On one face of the DUF2384 domain-containing protein from a Gammaproteobacteria bacterium, leucines, isoleucines, a proline and tryptophans form a hydrophobic patch with charged residues close by. This is the surface our 69-residue minibinder is modelled to cover.

Target sequence: MNNVATKMFFRLAEEWGLNRNQQITLLGAPSERTFYRWRSGHIAHLPHDTLERISVLSGIRDATHVLLPIPERANAWVKRPNETFGGRSALDVMLLGRVEHLYQVRRLLESWIA

Starting binder: MLLNLSPAPREIILVAKHEKMSGSEIIRFLARATKYNKEAREFYDRIVEEGDGDLEKIAKKLKEIVEEA

Structure prediction before any mutation:
Amino acid sequence: MNNVATKMFFRLAEEWGLNRNQQITLLGAPSERTFYRWRSGHIAHLPHDTLERISVLSGIRDATHVLLPIPERANAWVKRPNETFGGRSALDVMLLGRVEHLYQVRRLLESWIA
Amino acid sequence: MLLNLSPAPREIILVAKHEKMSGSEIIRFLARATKYNKEAREFYDRIVEEGDGDLEKIAKKLKEIVEEA
Repeated sequence: MNNVATKMFFRLAEEWGLNRNQQITLLGAPSERTFYRWRSGHIAHLPHDTLERISVLSGIRDATHVLLPIPERANAWVKRPNETFGGRSALDVMLLGRVEHLYQVRRLLESWIA
Repeated sequence: MLLNLSPAPREIILVAKHEKMSGSEIIRFLARATKYNKEAREFYDRIVEEGDGDLEKIAKKLKEIVEEA
């Protein structure tokens, strides 16, 4: 379970071109030591908050591929300016740091899938 | 509507007009068609680029095309 979740996150991070600080923020701000342990596969236990964040992010990634089936377009979407977010990107909103910001982005995408 | 797994862009536009599809419905229909029809894929990719990847802009452009058809 935890090993699968972290592998999914780091694959998503690569697809979205996220830097280290962005990845740490999205995971719920673990210490750098904890972050590198997770990245290296030393997974003792993931906090519930981190598991919830990864689940929401995976849903966002999947929804982008439903709406934009060409992978390059789907993977680029999170960084593009978006009128719904006042010209900020979805990634800008997600990087505000709280799990509710991840849900905000997922709800937007889900409104298009409905 | 008859089930056509490989609709071309013109067929999609005419169905969307006849069914009075919303922008989100048109996007879902067209996105699904890209799996089976190369012209639909190329058309959708062009509209996505013209809309700067913004779903609201993409929907607006598709609605305009449907209304003009």

The binder's second and fourth helices meet at target Trp112, while its third lies along the target stretch from Leu67 to Arg73. Every structure here is computed, and every effect comes from comparing predicted interfaces, with nothing measured. Each round makes substitutions in the parent sequence, the best binder so far, and they carry forward only if the variant beats it.

Round 1 changes Arg28 to Val, Thr34 to Trp and Asp52 to Trp, and the predicted complex is much less stable. Arg28 normally hydrogen bonds to the backbone of target Trp112 and rests against target Ile113. A valine side chain cannot make that bond, and the tryptophans add bulk at the interface's edge, so any of the three could contribute.

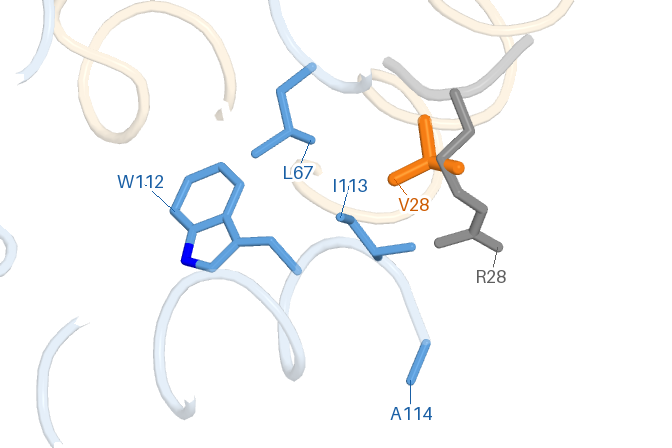
Arg28 to Val near target Trp112 and Ile113, with the old side chain gray, the new one orange and target residues blue. In every panel, a dashed line is a polar contact in that particular model; the text follows the consensus of the predictions, so the two can differ.

As for Asp45 to Lys in round 2, predicted binding suffers. The aspartate, on the third helix, touches target Ile70 and forms a salt bridge with target Arg73. The variant cannot be placed reliably, but lysine probably turns that attraction into repulsion.

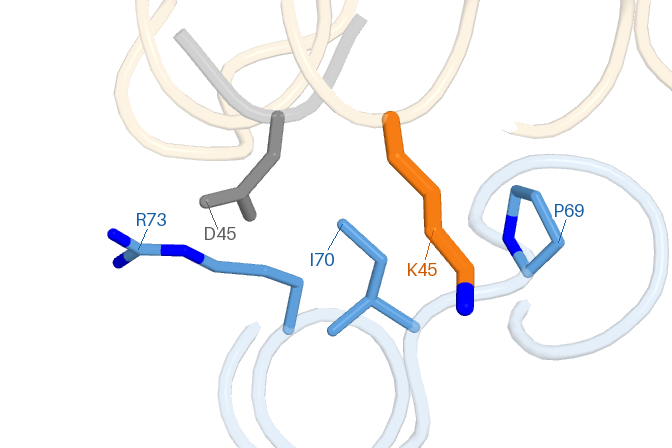
Asp45 to Lys beside target Ile70 and Arg73.

Given Met1 to Ser, Leu2 to Phe and Ile27 to Met, the round 3 variant is expected to fall far short of the parent sequence. Only Ile27 has a steady partner, target Trp112. Flexible methionine may support that ring poorly, though its effect cannot be separated from the other two.

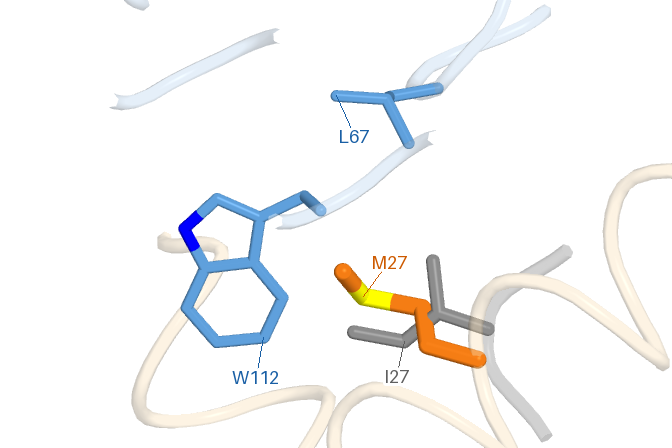
Ile27 to Met with target Leu67 and Trp112.

In round 4, modelled binding with Asp54 to Ser worsens. This loop aspartate hydrogen bonds to the backbone of target Glu83, despite their like charges, whereas serine only grazes target Arg80. Binder Lys57 also stops packing against Glu83, and a new hydrogen bond from binder Glu56 to target Thr84 apparently does not compensate in this sequence.

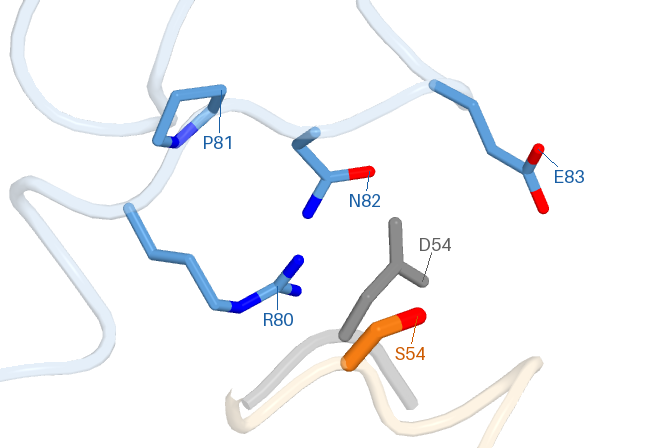
Asp54 to Ser by the target stretch from Arg80 to Glu83.

With Tyr44 to Phe, Leu55 to Ala and Lys57 to Arg introduced in round 5, predicted affinity falls sharply. Phenylalanine lacks the hydroxyl that Tyr44 offers to the backbone of target Leu67, and alanine is probably too short to reach target Leu67 and Trp112 as Leu55 does. Both are likelier causes than arginine, which keeps the charge that pairs with target Glu83.

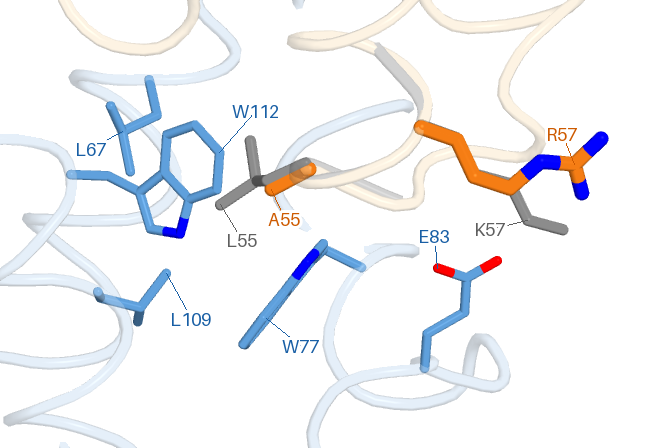
Leu55 to Ala and Lys57 to Arg, overlaid on the parent pose, with target Leu67, Glu83 and Trp112.

Swap Ala31 to Met in round 6 and the design ends up a far weaker binder in the prediction. Ala31, on the second helix, sits against target Pro69. A spot that suits a single methyl group may have no room for a long side chain.

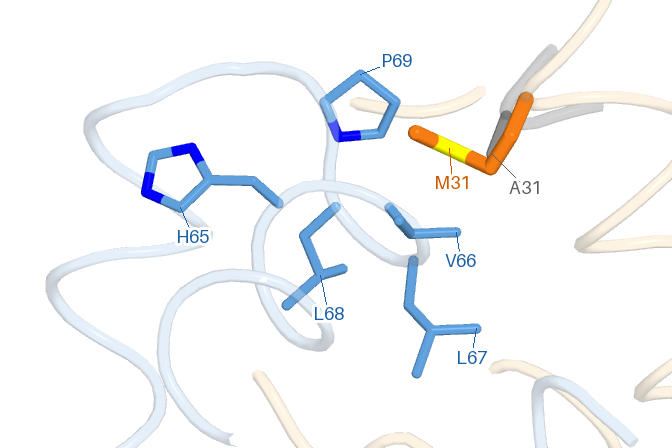
Ala31 to Met, laid onto the parent pose beside target His65 through Pro69.

Following Asp52 to Trp alone in round 7, the computed complex is less stable. This loop aspartate only brushes target Arg80, so its contacts do not explain the loss. The drop is smaller than in round 1, suggesting that the other substitutions there did additional harm.

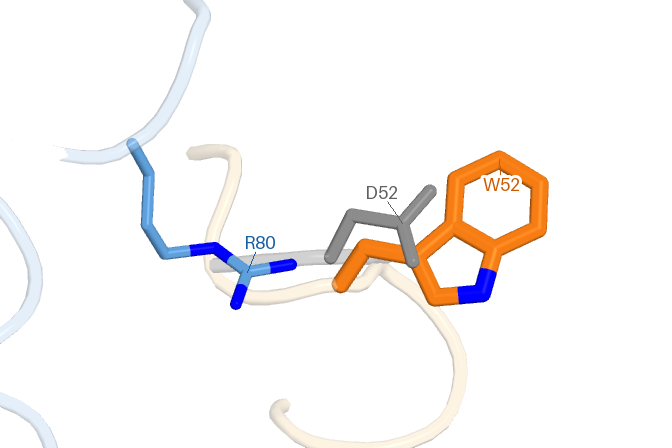
Asp52 to Trp near target Arg80.

When round 8 takes Arg28 to Ser, Asp52 to Ile and Leu55 to Glu, predicted binding suffers badly. Serine is probably too short to keep the arginine's hydrogen bond to target Trp112, and glutamate puts a charge where leucine lay against target Leu67 and Trp112. Isoleucine, in the loop near target Arg80, may add to the loss.

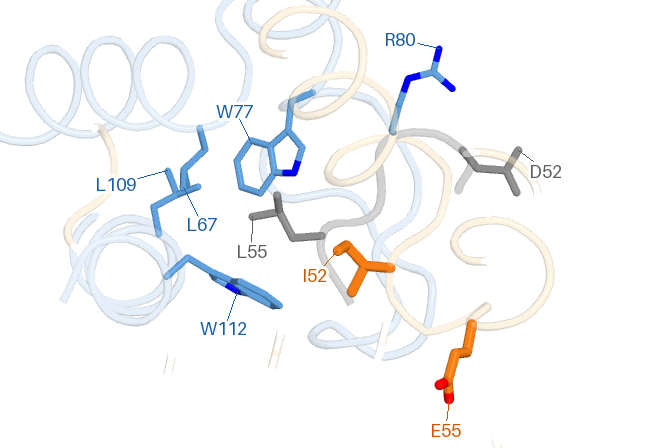
Leu55 to Glu and Asp52 to Ile on the parent pose, with target Leu67, Arg80 and Trp112.

Given Asp54 to Tyr, the round 9 variant is expected to fall far behind the parent sequence. No dependable arrangement of the two proteins emerges. The ring may forfeit the aspartate's bond to the backbone of target Glu83 and also crowd the loop, which would fit its faring worse than little serine.

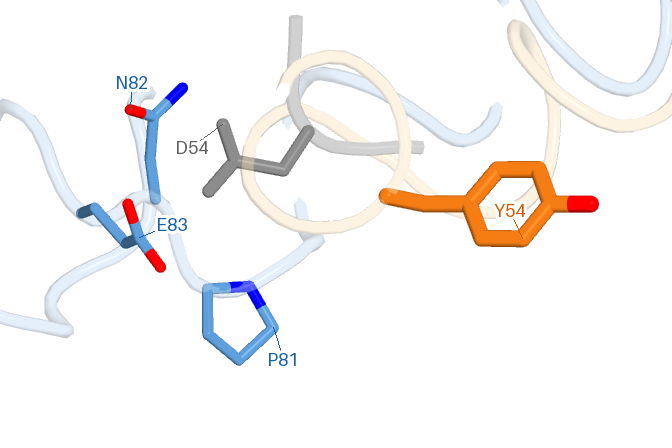
Asp54 to Tyr, superimposed on the parent pose, with target Pro81, Asn82 and Glu83.

In round 10, computed binding with Val48 to Tyr, Asp52 to Glu and Leu55 to Lys worsens greatly. Val48 nestles against target Leu68 and Arg73, where tyrosine may be too large, and lysine would bring a charge up to target Leu67 and Trp112. The change at the peripheral Asp52 looks milder, but is not tested alone.

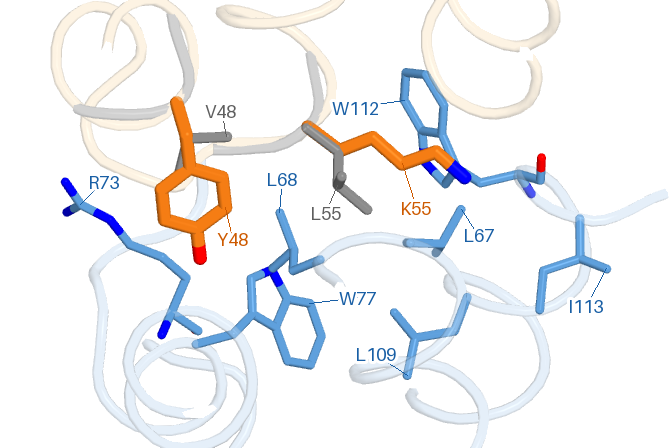
Val48 to Tyr and Leu55 to Lys on the parent pose, with target Leu67, Leu68, Arg73 and Trp112.

With Ser24 to Ile, Tyr44 to Ile and Glu56 to Ile introduced in round 11, predicted affinity drops steeply. Ser24 and Glu56 both touch target Trp112, and branched side chains may fit there poorly. Replacing Tyr44 also removes its hydrogen bond to target Leu67 and the ring that lies on target Pro69.

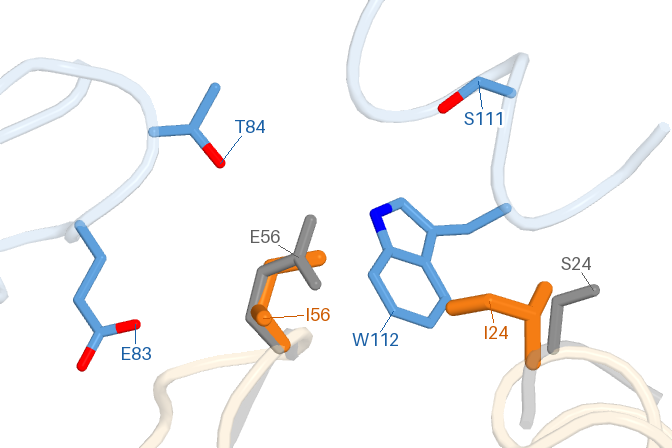
Glu56 to Ile and Ser24 to Ile on the parent pose, near target Thr84 and Trp112.

Change Glu11 to Lys, Thr34 to Ser and Asp45 to Val in round 12 and the binder is predicted to end up much weaker. Glu11 has no lasting target contact, and Thr34 only skims target Pro69. Valine cannot keep the salt bridge to target Arg73, although the other two may act through the binder's own fold.

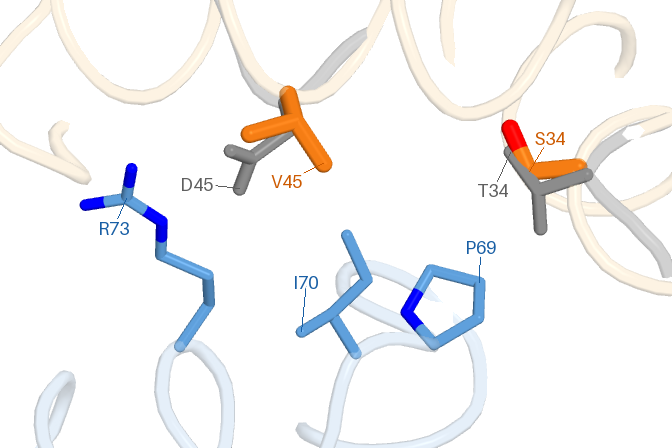
Asp45 to Val and Thr34 to Ser on the parent pose, with target Pro69, Ile70 and Arg73.

Following Ala59 to Leu in round 13, the modelled complex is far less stable. Ala59 sits on the fourth helix, directly against target Trp112. As at position 31, the likely problem is too much side chain in a snug space.

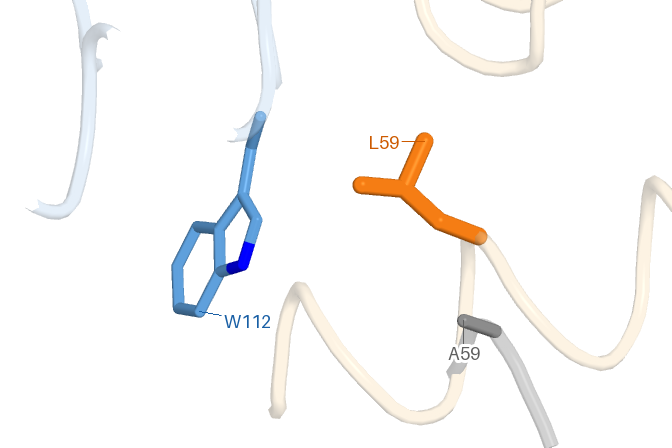
Ala59 to Leu against target Trp112.

In the case of round 14's Asp45 to Glu, Asp52 to Tyr and Leu55 to Phe, predicted binding suffers. Phe55 keeps target Leu67 and Trp112 and adds Leu68 and Trp77, while the backbone of binder Gly53 gains a hydrogen bond to that same Trp77. Tyr52, like the aspartate, hardly meets target Arg80. However, Glu45 touches target Ile70 without bridging to Arg73, and binder Arg28 loses target Ile113. Those losses may outweigh the extra packing.

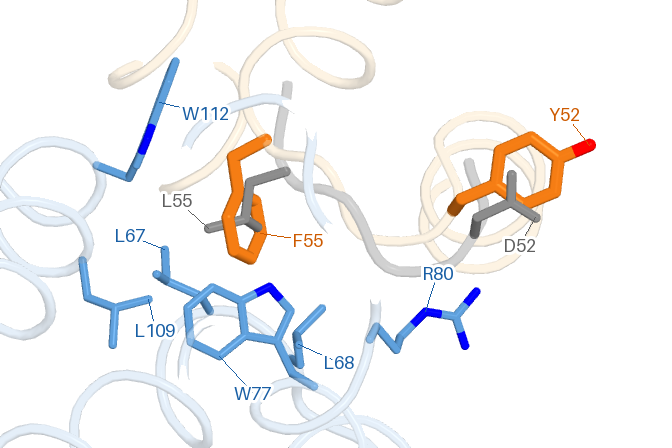
Leu55 to Phe and Asp52 to Tyr among target Leu67, Leu68, Trp77, Arg80 and Trp112.

Given Ala31 to His, Arg41 to Lys and Glu56 to Gln, the round 15 variant is expected to trail the parent sequence by a wide margin. The original residues contact target Pro69, Ile70 and Trp112, respectively. Two of the substitutions are conservative, so crowding by histidine is a reasonable guess, in line with round 6.

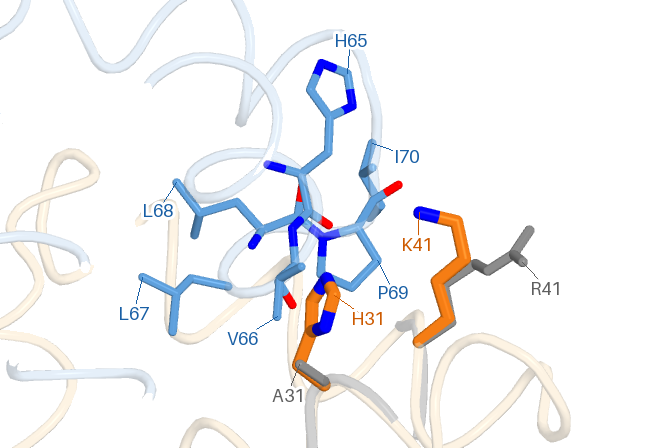
Ala31 to His and Arg41 to Lys, overlaid on the parent pose, along target His65 through Ile70.

In round 16, modelled binding with Asp45 to Ala, Val48 to Gln and Glu49 to Tyr worsens. All three positions face target Arg73. Both acids that pair with it disappear and the valine between them becomes polar, plausibly loosening the third helix's hold.

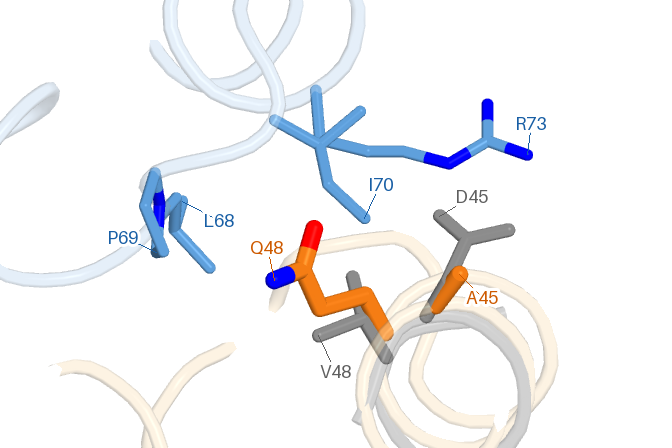
Val48 to Gln and Asp45 to Ala with target Leu68, Ile70 and Arg73.

With Leu55 to Met introduced in round 17, predicted affinity falls sharply, leaving the starting design as the parent sequence. The variant has no trustworthy placement to inspect. Since methionine is also hydrophobic, the site by target Leu67 and Trp112 seems to care about shape as well as greasiness.

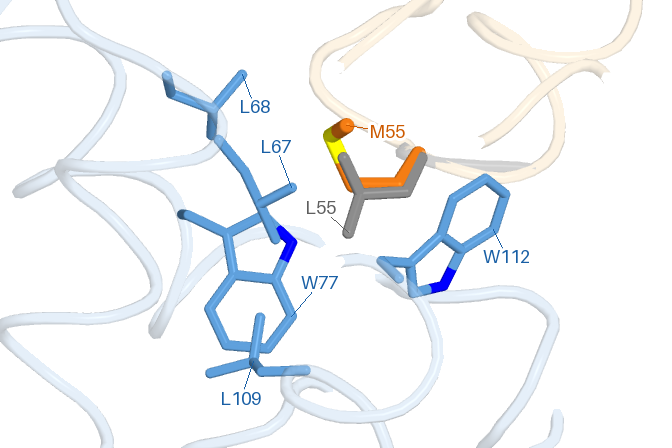
Leu55 to Met on the parent pose, among target Leu67, Leu68, Trp77 and Trp112.

Swap Lys60 to Arg in round 18 and the design ends up a far stronger predicted binder. The lysine, on the fourth helix, has no consistent contact, but arginine forms a salt bridge with target Glu83. Its longer reach and broad guanidinium group probably make that pairing easier. This variant becomes the parent sequence.

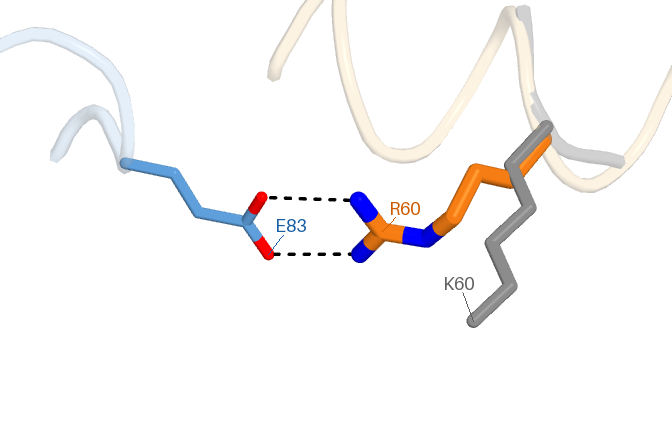
Lys60 to Arg with target Glu83.

Following Ile27 to Leu, Gly51 to Asn and Asp54 to Ser in round 19, the predicted complex is more stable, so all three are kept. Leu27 holds target Trp112 and now reaches target Leu67, while binder Leu55 adds target Leu68 and Trp77. Position 51 still has no regular partner. Ser54 trades the bond to target Glu83 for a glancing touch on Arg80, and Glu83 also loses its packing with binder Lys57 and its bridge to binder Arg60. Better hydrophobic packing may outweigh those losses, but no single substitution can take the credit, and Ser54 alone was unfavorable in round 4.

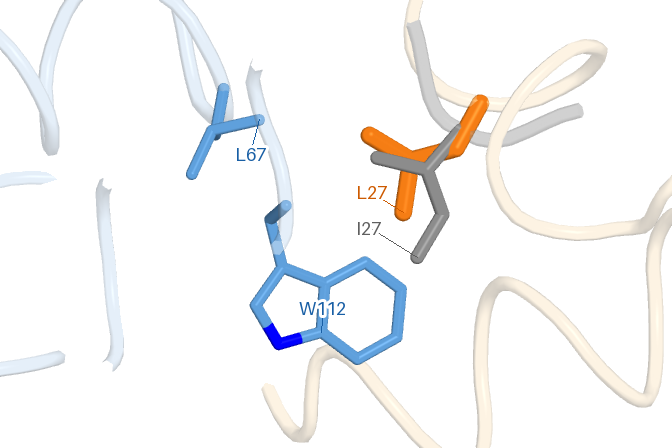
Ile27 to Leu with target Leu67 and Trp112.

The best design overall carries Ile27 to Leu, Gly51 to Asn, Asp54 to Ser and Lys60 to Arg. It has a confidently modelled interface and is predicted to bind far better than the start.

Final binder: MLLNLSPAPREIILVAKHEKMSGSEILRFLARATKYNKEAREFYDRIVEENDGSLEKIARKLKEIVEEA

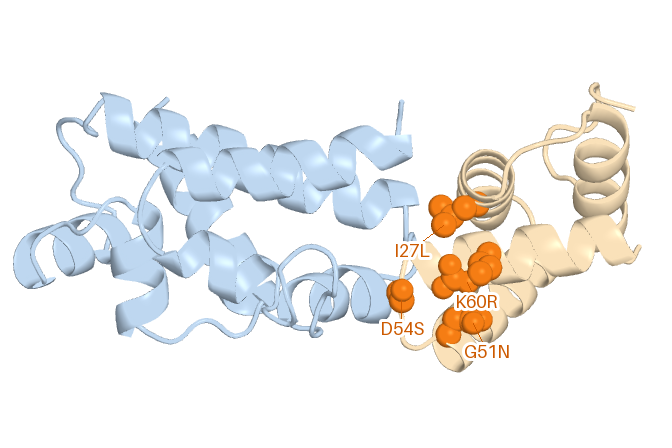
The whole final complex, with the target pale blue, the binder pale orange and side chains that differ from the start as orange spheres.

The predictions favor a closely fitted hydrophobic surface over target Leu67, Leu68, Trp77 and Trp112. On the binder, that means leucines at 27 and 55, valine at 48, and small alanines at 31 and 59, facing target Pro69 and Trp112. Around these, they favor keeping binder Arg28 and Tyr44 for hydrogen bonds to the target backbone, and binder Asp45 and Glu49 to pair with target Arg73. Arginine is preferred to lysine at binder position 60, although its salt bridge is absent from the final model. They disfavor extra bulk at 31 or 59, large aromatic rings at loop positions 52 and 54, and a positive charge at 45. Every variant that replaces Asp45 or Leu55 is predicted to bind less well, even when the replacement is chemically similar.